Notes on a minibinder for an Rrf2 family transcriptional regulator

The binder covers a largely greasy patch of the target, made of helix faces and the chain's first few residues, with charged and polar side chains interspersed. The target is an Rrf2 family transcriptional regulator from Spartinivicinus; proteins of this family control gene expression in bacteria. Every structure and every binding outcome below was computed, and none was measured.

Target sequence: MQLNRFTDYSIRVLLYASVNREQLITMASVAAFYHVSVEHMRKVVHNLAKLNYIKTYKGKNGGFELACDPTEINLGHVIREIEGLTPLINCEKEECRLNPQCTLKGILREAQMAFISSLEQYTLADLVTDQFMQKSLNIQLIQKS

Starting binder sequence: SDDDDDFENNDQKAFALALAAIVLIKRGMPELAEEVLKEAEKIANSELMKIFIKIVKKMAKKS

Predicted structure:
Amino acid sequence: MQLNRFTDYSIRVLLYASVNREQLITMASVAAFYHVSVEHMRKVVHNLAKLNYIKTYKGKNGGFELACDPTEINLGHVIREIEGLTPLINCEKEECRLNPQCTLKGILREAQMAFISSLEQYTLADLVTDQFMQKSLNIQLIQKS
Amino acid sequence: SDDDDDFENNDQKAFALALAAIVLIKRGMPELAEEVLKEAEKIANSELMKIFIKIVKKMAKKS
């Protein structure tokens, strides 16, 4: 699990789609909102559509929308599906300076699992309606577009 | 010479700090965990990482 830029864009698209449910979203509009290329957004939306979080509609008047209600979209499940369950530290591949059976590897694995379990307590709706979420993500600005 | 690699590198550092804070919380040291989370917030770049840090801060206050 590496929480890279592709994962960040994926969460941003889902949040944008959660508050803009009354009309189809264009690649141009979400890319402009987040100041990223349309090419990057297309890749992100394509992957989310493969995972059944997004429905896409082809054509000039097409776009995309959230595939289901935000209350049905679990944050922990989304992160697991995008990132997979690979260990945070792969000592065998990255020439770990620590012993492969060391206590640190075990502690970090436990922390990673606990963090995922905590994310599984939140839905996409919780992120867009909760006060801590609104402070973090400028939800008011999303609703005006 | 752009910041894309530094973006992910700083987010990986912030994530490692947030994981360390979870360990501190589980060991009964939530005040130290909050100190570590302050450092994570300073370097977090992505919205996802900022959300994660806020979730871990809630965990520290519940313990």
């Amino acid at each position: 699990m590496q929480l890279n830029r592709f994962t960040d864009y994926s969460i941003r698209v889902l949040l944008y789609a959660s508050v803009n449910r009354e009309q189809l979203i264009t690649m141009a509009s979400v890319a402009a909102f987040y100041h990223v290329s349309v090419e990057h957004m297309r890749k992100v939306v394509h992957n989310l559509a493969k995972l059944n979080y997004i429905k896409t509609y082809k054509g000039k008047n097409g776009g995309f929308e959230l595939a289901c209600d935000p209350t049905e979209i679990n944050l922990g499940h989304v992160i697991r599906e995008i990132e997979g369950l690979t260990p945070l530290i792969n000592c065998e591949k990255e020439e770990c300076r620590l012993n492969p059976q060391c206590t640190l590897k075990g502690i970090l694995r436990e922390a990673q699992m606990a963090f995922i379990s905590s994310l599984e307590q939140y839905t996409l709706a919780d992120l867009v309606t909760d006060q801590f979420m609104q402070k973090s993500l400028n939800i008011q600005l999303i609703q005006k577009s | 010479s752009d910041d894309d690699d530094d973006f992910e590198n700083n987010d990986q550092k912030a994530f490692a700090l947030a994981l360390a804070a979870i360990v501190l919380i589980k060991r009964g040291m939530p005040e130290l965990a909050e100190e570590v989370l302050k450092e994570a917030e300073k370097i977090a770049n992505s919205e996802l990482m900022k959300i994660f840090i806020k979730i871990v801060k809630k965990m520290a206050k519940k313990s």

On the target, the nonpolar part of the patch included L3, A111, A114, F115, L119, L127 and F132, while R5, D8, R12 and E110 supplied charge. In the starting design, binder F15 sat against target L3 and F115, L19 against A111, and F52 against F115. Binder I55 rested among S118, L119 and Y122, and K54 hydrogen-bonded to S136 and to the backbone of F132. In the binder's N-terminal loop, D4 formed a salt bridge with R5. The starting design was the first running best.

The first design carried D4E + F7A, both in the N-terminal loop. For this variant, the interface with the target was predicted to bind no differently. D4 had paired with target R5 and F7 had lain against it; neither E4 nor A7 kept a steady contact. Binder E8 formed a salt bridge with R5 instead, which may have offset the loss, since it restored an opposite charge there. Neither edit was carried forward.

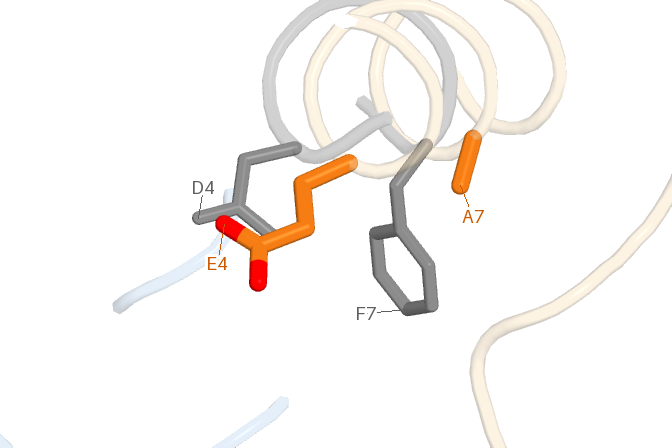
Close-up of D4E + F7A, old side chains gray and new ones orange, with the old binder laid onto the new pose; target residues would be blue, but none is close enough to be drawn. Each close-up shows one of several predicted models, with close polar atoms joined by dashes; the discussion ignores those that don't recur across predictions.

The next design combined F15T and K26E on helix 1 with F52M on helix 3. The F15T + K26E + F52M variant was predicted to leave the binder less able to bind the target. F15 had touched L3 and F115, F52 had touched F115, and K26 had only grazed A114. The model did not place the new side chains reliably, so their contacts cannot explain the result. One possible cost is that threonine is smaller and more polar than the phenylalanine it replaced. The starting design remained the running best.

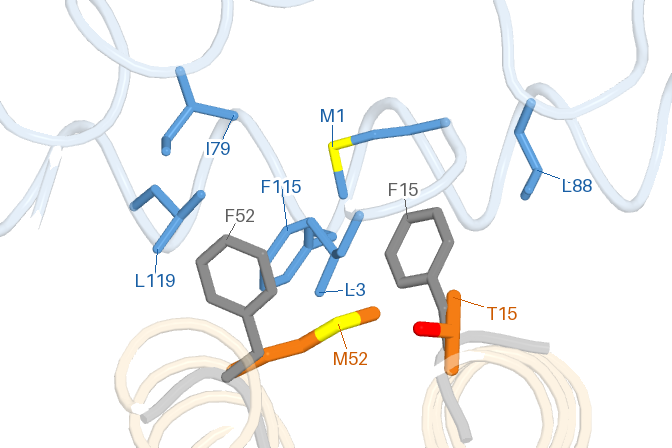
Close-up of F15T and F52M, with target residues M1, L3, I79, L88, F115 and L119.

S46A + M49I came next, at the loop leading into helix 3 and on that helix. In terms of binding, the pair was predicted to be an improvement over the running best. A46 still touched D8, as S46 had, while I49 made only marginal contact with L3, where M49 had sat more firmly. The visible gain was elsewhere: binder F7 now reached L3, N4 and D8. That broader nonpolar contact may have helped, but the two edits were not separated. Both were carried forward.

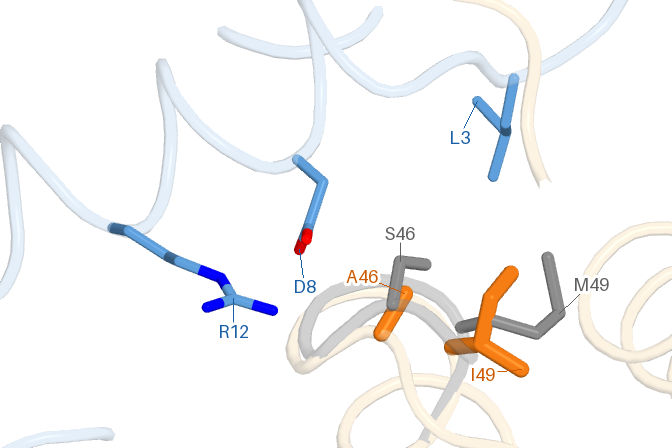
Close-up of S46A + M49I, with target residues L3, D8 and R12.

F15Y was then tried alone on helix 1. Following F15Y, the complex with the target was predicted to be less stable. Y15 kept the contacts of F15 with L3 and F115 and added M1, while binder K26 lost its contact with E110. The added hydroxyl had no hydrogen bond to the target in this model, which may have been a cost in nonpolar surroundings. F15 stayed.

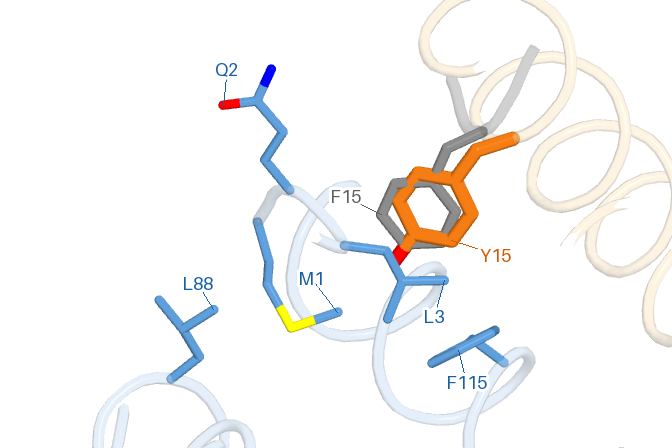
Close-up of F15Y, with target residues M1, L3, L88, F115 and Q2.

The following design joined F7Y + F15Y + I49M, the last of these reversing an edit already carried. With all three in place, binding was predicted to fall. Y15 now hydrogen-bonded to the backbone of M1 and also touched Q2, L3 and F115. Y7, however, kept only R5 of the four residues F7 had touched (L3, N4, R5 and D8), and binder I55 lost S118. M49 met L3 as marginally as I49 had. The reduced nonpolar contact at position 7 may have contributed, though the edits came together. None was kept.

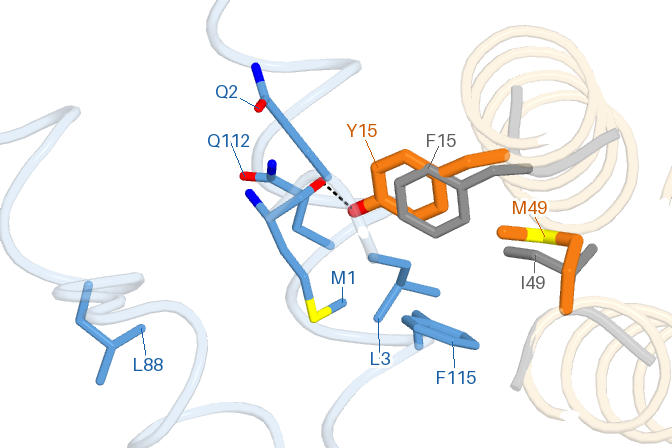
Close-up of F15Y and I49M, with target residues M1, Q2, L3, L88, Q112 and F115.

F7L + E47M changed the N-terminal loop and the loop before helix 3. In the F7L + E47M variant, recognition of the target was predicted to be improved over the running best. L7 lost the steady contacts of F7. M47 kept the backbone hydrogen bond to D8 and the contact with R12, and added L15. Methionine offers L15 a nonpolar partner that glutamate could not, a plausible source of the gain, although F7L was not tested apart. Both edits were carried forward.

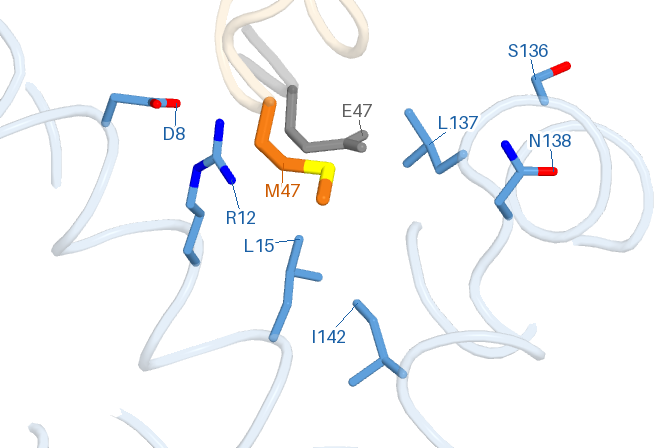
Close-up of E47M, with target residues D8, R12, L15, S136, L137, N138 and I142.

I55Q was a single edit on helix 3. For the I55Q variant, the interface with the target was predicted to bind far worse. I55 had rested against S118, Y122 and M133; the model could not place Q55 with confidence. Because the edit stood alone, the large loss belongs to it. Glutamine's polar amide probably pays a price for being buried where isoleucine had offered only hydrocarbon. I55 was retained.

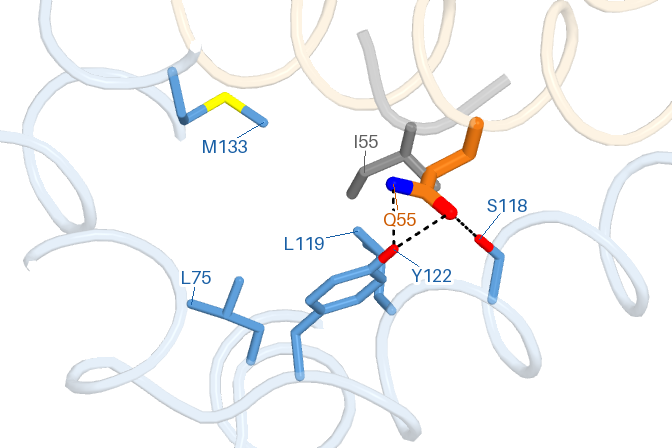
Close-up of I55Q, with target residues L75, S118, L119, Y122 and M133.

K26L + F52M + I55V altered helix 1 and helix 3 together. This variant was predicted to leave the binder better able to bind the target. L26 settled against E110 and A114, where K26 had made only slight contact with A114. M52 kept F115, and V55 traded M133 for F115 while holding S118 and Y122. Binder F15 lost F115 and L19 lost A111, but I22 gained both. The added nonpolar contact at position 26 may have helped; the three edits cannot be ranked. All were carried forward.

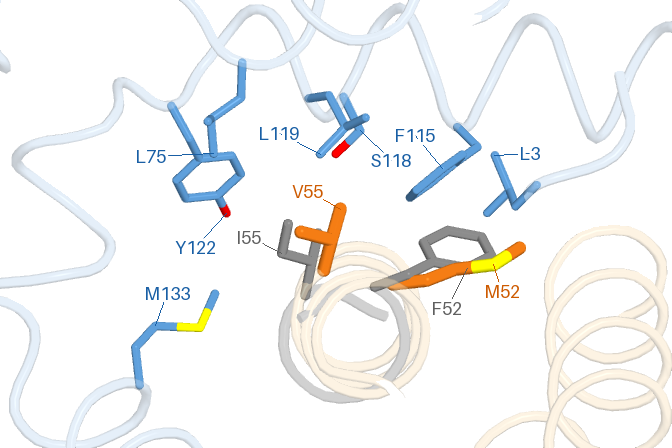
Close-up of F52M and I55V, with target residues L3, L75, F115, S118, L119, Y122 and M133.

I22L + V23I + M59F reshaped nonpolar side chains on helices 1 and 3. In terms of binding, the set was predicted to be a large step backward from the running best. L22 held A111 and F115 and added A114, and I23 kept I107. F59 kept A114 but lost the S118 contact of M59, while V55 lost F115 and D5 lost N4. Nonpolar character was preserved throughout, so a poorer fit of the new shapes is a reasonable guess. The edits were dropped.

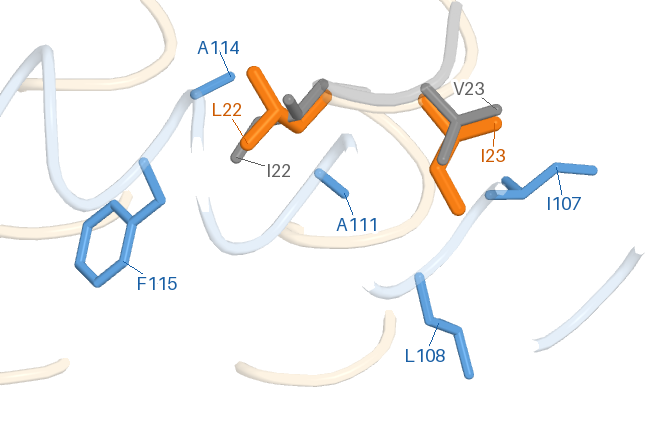
Close-up of I22L + V23I, with target residues I107, L108, A111, A114 and F115.

I49T + K62R changed two helix 3 positions. Following these edits, the complex with the target was predicted to be less stable. T49 lost even the light contact of I49 with L3, while R62 preserved the hydrogen bond of K62 to Q121. Binder D5 also lost N4. Threonine's added polarity beside L3 is a possible cause, but the pair was not split. I49 and K62 stayed.

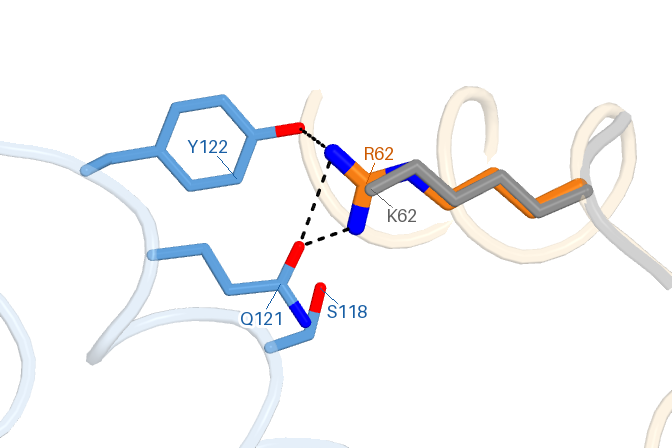
Close-up of K62R, with target residues S118, Q121 and Y122.

K54F + K58L replaced two helix 3 lysines. With both in place, binding was predicted to fall. K54 had touched F132 and M133 and hydrogen-bonded to S136; F54 touched M133 and L137 without that bond. L58 kept Y122 but lost the salt bridge of K58 with D130. In the N-terminal loop, D5 lost its contacts with N4 and R5, and L7 lost L3. Losing polar and charged partners is a likely cost, shared between two edits here. Both lysines remained.

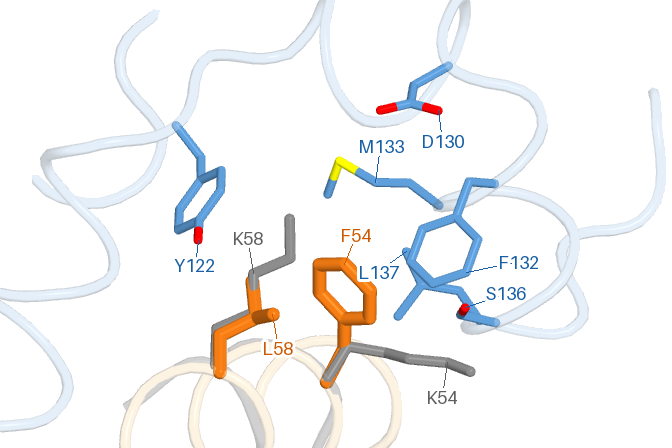
Close-up of K54F + K58L, with target residues Y122, D130, F132, M133, S136 and L137.

K54F was then tested alone. In the K54F variant, recognition of the target was predicted to be poorer than in the running best. F54 met more of the surface than K54 had, touching Y122, D126, L127, D130 and M133, yet the hydrogen bond to S136 was gone. The same N-terminal contacts of D5 and L7 also disappeared. The phenyl ring cannot make the lysine's hydrogen bond, which may outweigh its wider contact. K54 was kept.

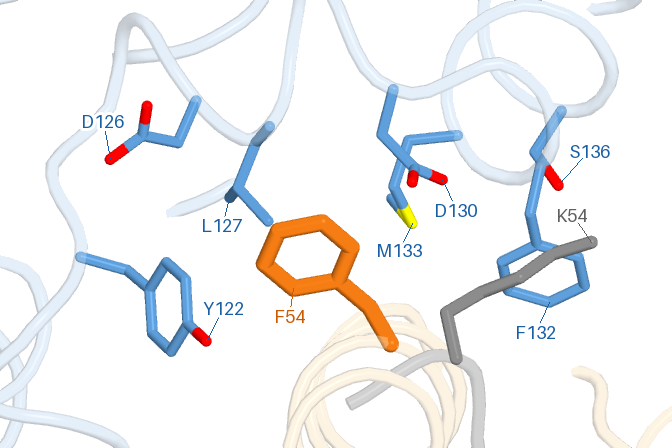
Close-up of K54F, with target residues Y122, D126, L127, D130, F132, M133 and S136.

F15Y returned, now on a running best that carried L7, L26, A46, M47, I49, M52 and V55. For this F15Y variant, the interface with the target was predicted to bind better. F15 had been touching only L3. Y15 kept L3 and hydrogen-bonded to the backbone of M1 and to Q112, while L19 regained A111 and added Q112. The hydroxyl now had polar partners, including Q112, which it had not bonded in either earlier attempt; that may be why the same edit fared differently. Y15 was carried forward.

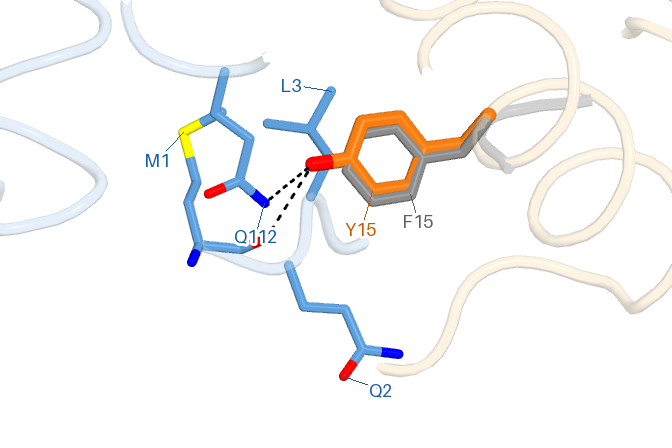
Close-up of F15Y, with target residues M1, Q2, L3 and Q112.

L48F + M52F + K54L followed on helix 3. This variant was predicted to leave the binder far less able to bind the target. F48 kept L3, D8 and the backbone hydrogen bond to D8, but exchanged T7 for I79. F52 still met F115, and L54 touched F132, M133, S136 and L137. Meanwhile D4 and D5 lost their backbone hydrogen bonds to R5. Two larger aromatic rings may have been hard to accommodate, though no single edit can be blamed. All three were discarded.

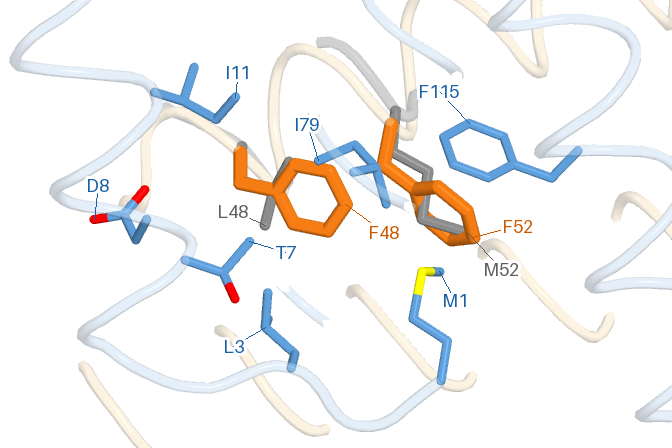
Close-up of L48F + M52F, with target residues M1, L3, T7, D8, I11, I79 and F115.

I22V + M52F + V55L again exchanged nonpolar side chains for one another. In terms of binding, the set was predicted to be a large step backward from the running best. V22 kept A111 but lost F115, and F52 kept F115. L55 held Y122, gained L119 and lost F115. The D4 and D5 hydrogen bonds to R5 were missing again. Valine's smaller size could account for the lost contact at position 22, but not with certainty for the whole result. The running best stood.

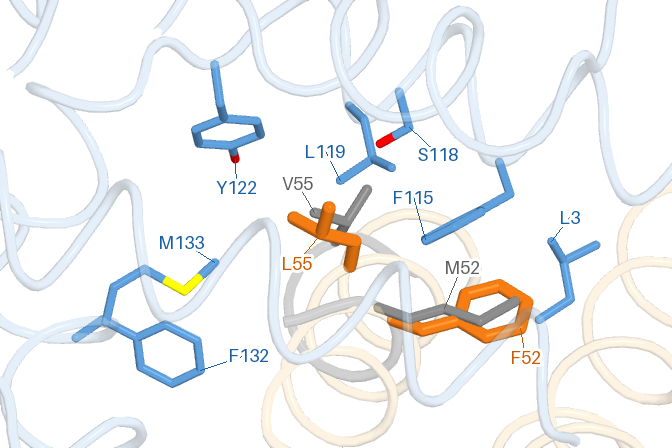
Close-up of M52F + V55L, with target residues L3, F115, S118, L119, Y122, F132 and M133.

L7N + I22W + E41W spanned the N-terminal loop and helices 1 and 2. Following these edits, the complex with the target was predicted to be far less stable. N7 lost the contacts of L7 with L3, N4 and R5. W22 touched A111 and A114 but not F115, and W41 reached S136, where E41 had touched nothing steadily. Replacing leucine with polar asparagine beside L3 may have hurt, as may the bulk of W22; the design does not separate them. None was carried forward.

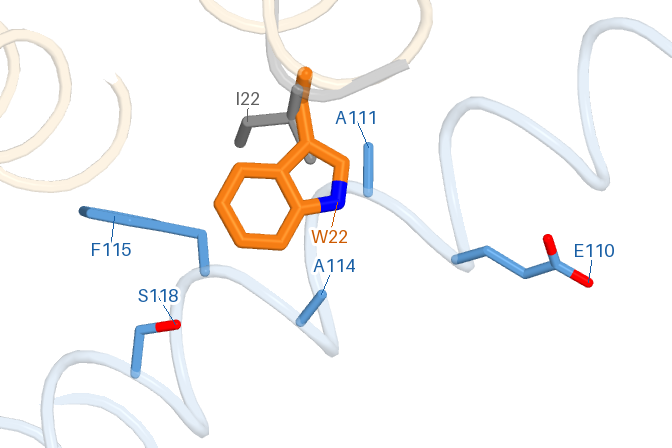
Close-up of I22W, with target residues E110, A111, A114, F115 and S118.

M47F was a single edit in the loop before helix 3. With M47F in place, binding was predicted to stay level. F47 kept the backbone hydrogen bond to D8 and the contacts with R12 and L15, and added Y34, L137 and I142. The contacts do not explain why this wider reach brought no gain. M47 stayed.

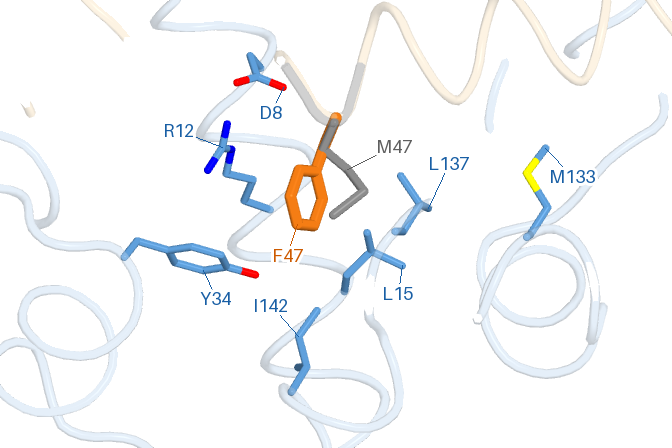
Close-up of M47F, with target residues D8, R12, L15, Y34, M133, L137 and I142.

D5G + L19Y + E41P touched the N-terminal loop and helices 1 and 2. In this variant, recognition of the target was predicted to be poorer than in the running best. G5 lost the contact of D5 with N4 and its backbone hydrogen bond with R5. Y19 kept A111 and Q112, but Y15 lost its hydrogen bond to Q112. Position 41 made no steady contact before or after. The missing polar contacts may have mattered, though the edits were not separated. All three were dropped.

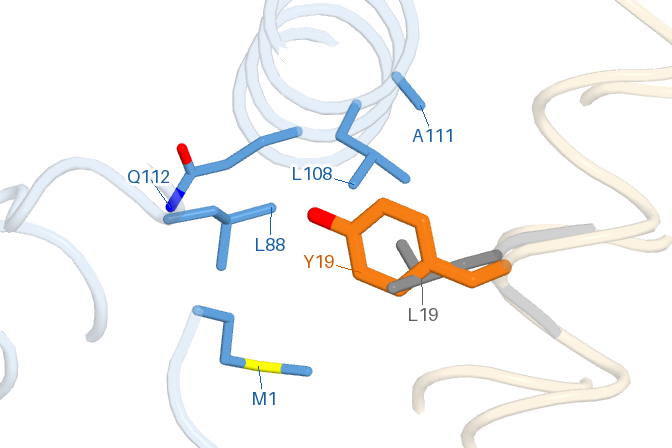
Close-up of L19Y, with target residues M1, L88, L108, A111 and Q112.

The overall best was therefore the design that took F15Y on its second appearance. Relative to the start it carried F7L + F15Y + K26L + S46A + E47M + M49I + F52M + I55V, and it was predicted to bind far better.

Final binder sequence: SDDDDDLENNDQKAYALALAAIVLILRGMPELAEEVLKEAEKIANAMLIKIMIKVVKKMAKKS

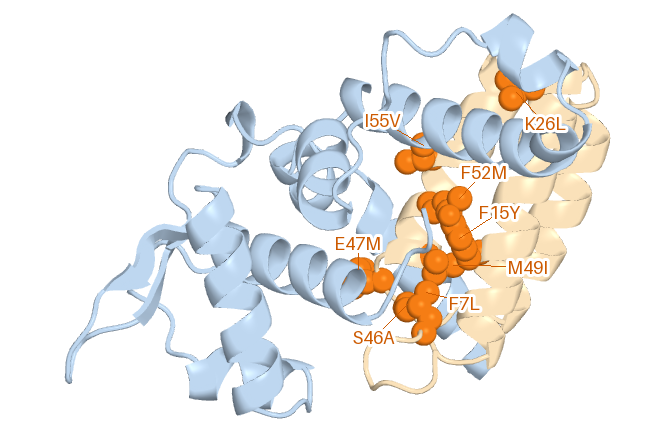
The whole final complex, target pale blue and binder pale orange, with the side chains that differ from the start shown as orange spheres.

For this target, the predictions favor a nonpolar helix 3 face against F115, S118 and Y122. Position 55 needs a compact hydrocarbon side chain: glutamine alone caused a large predicted loss, while valine arrived in an improving group. Methionine at 52 is favored in the later background, though phenylalanine's return there was never tested alone. Position 54 favors lysine, since phenylalanine was worse even by itself. On helix 1, isoleucine at 22 is the safest choice against A111 and F115; leucine, valine and tryptophan all appeared in groups with large predicted losses. Leucine at 26 suits A114 and E110, with its credit shared. Tyrosine at 15 is favored when it can hydrogen-bond to both Q112 and the M1 backbone, but it depends on the surrounding design.

Near L15, position 47 favors a nonpolar side chain, with methionine and phenylalanine predicted to be equivalent. Leucine at 7 and the aspartates at 4 and 5 are worth keeping near the target's first residues, with less certainty. The main things to avoid are polar side chains at 55, aromatic ones at 54, and reshaping several well-seated nonpolar residues at once.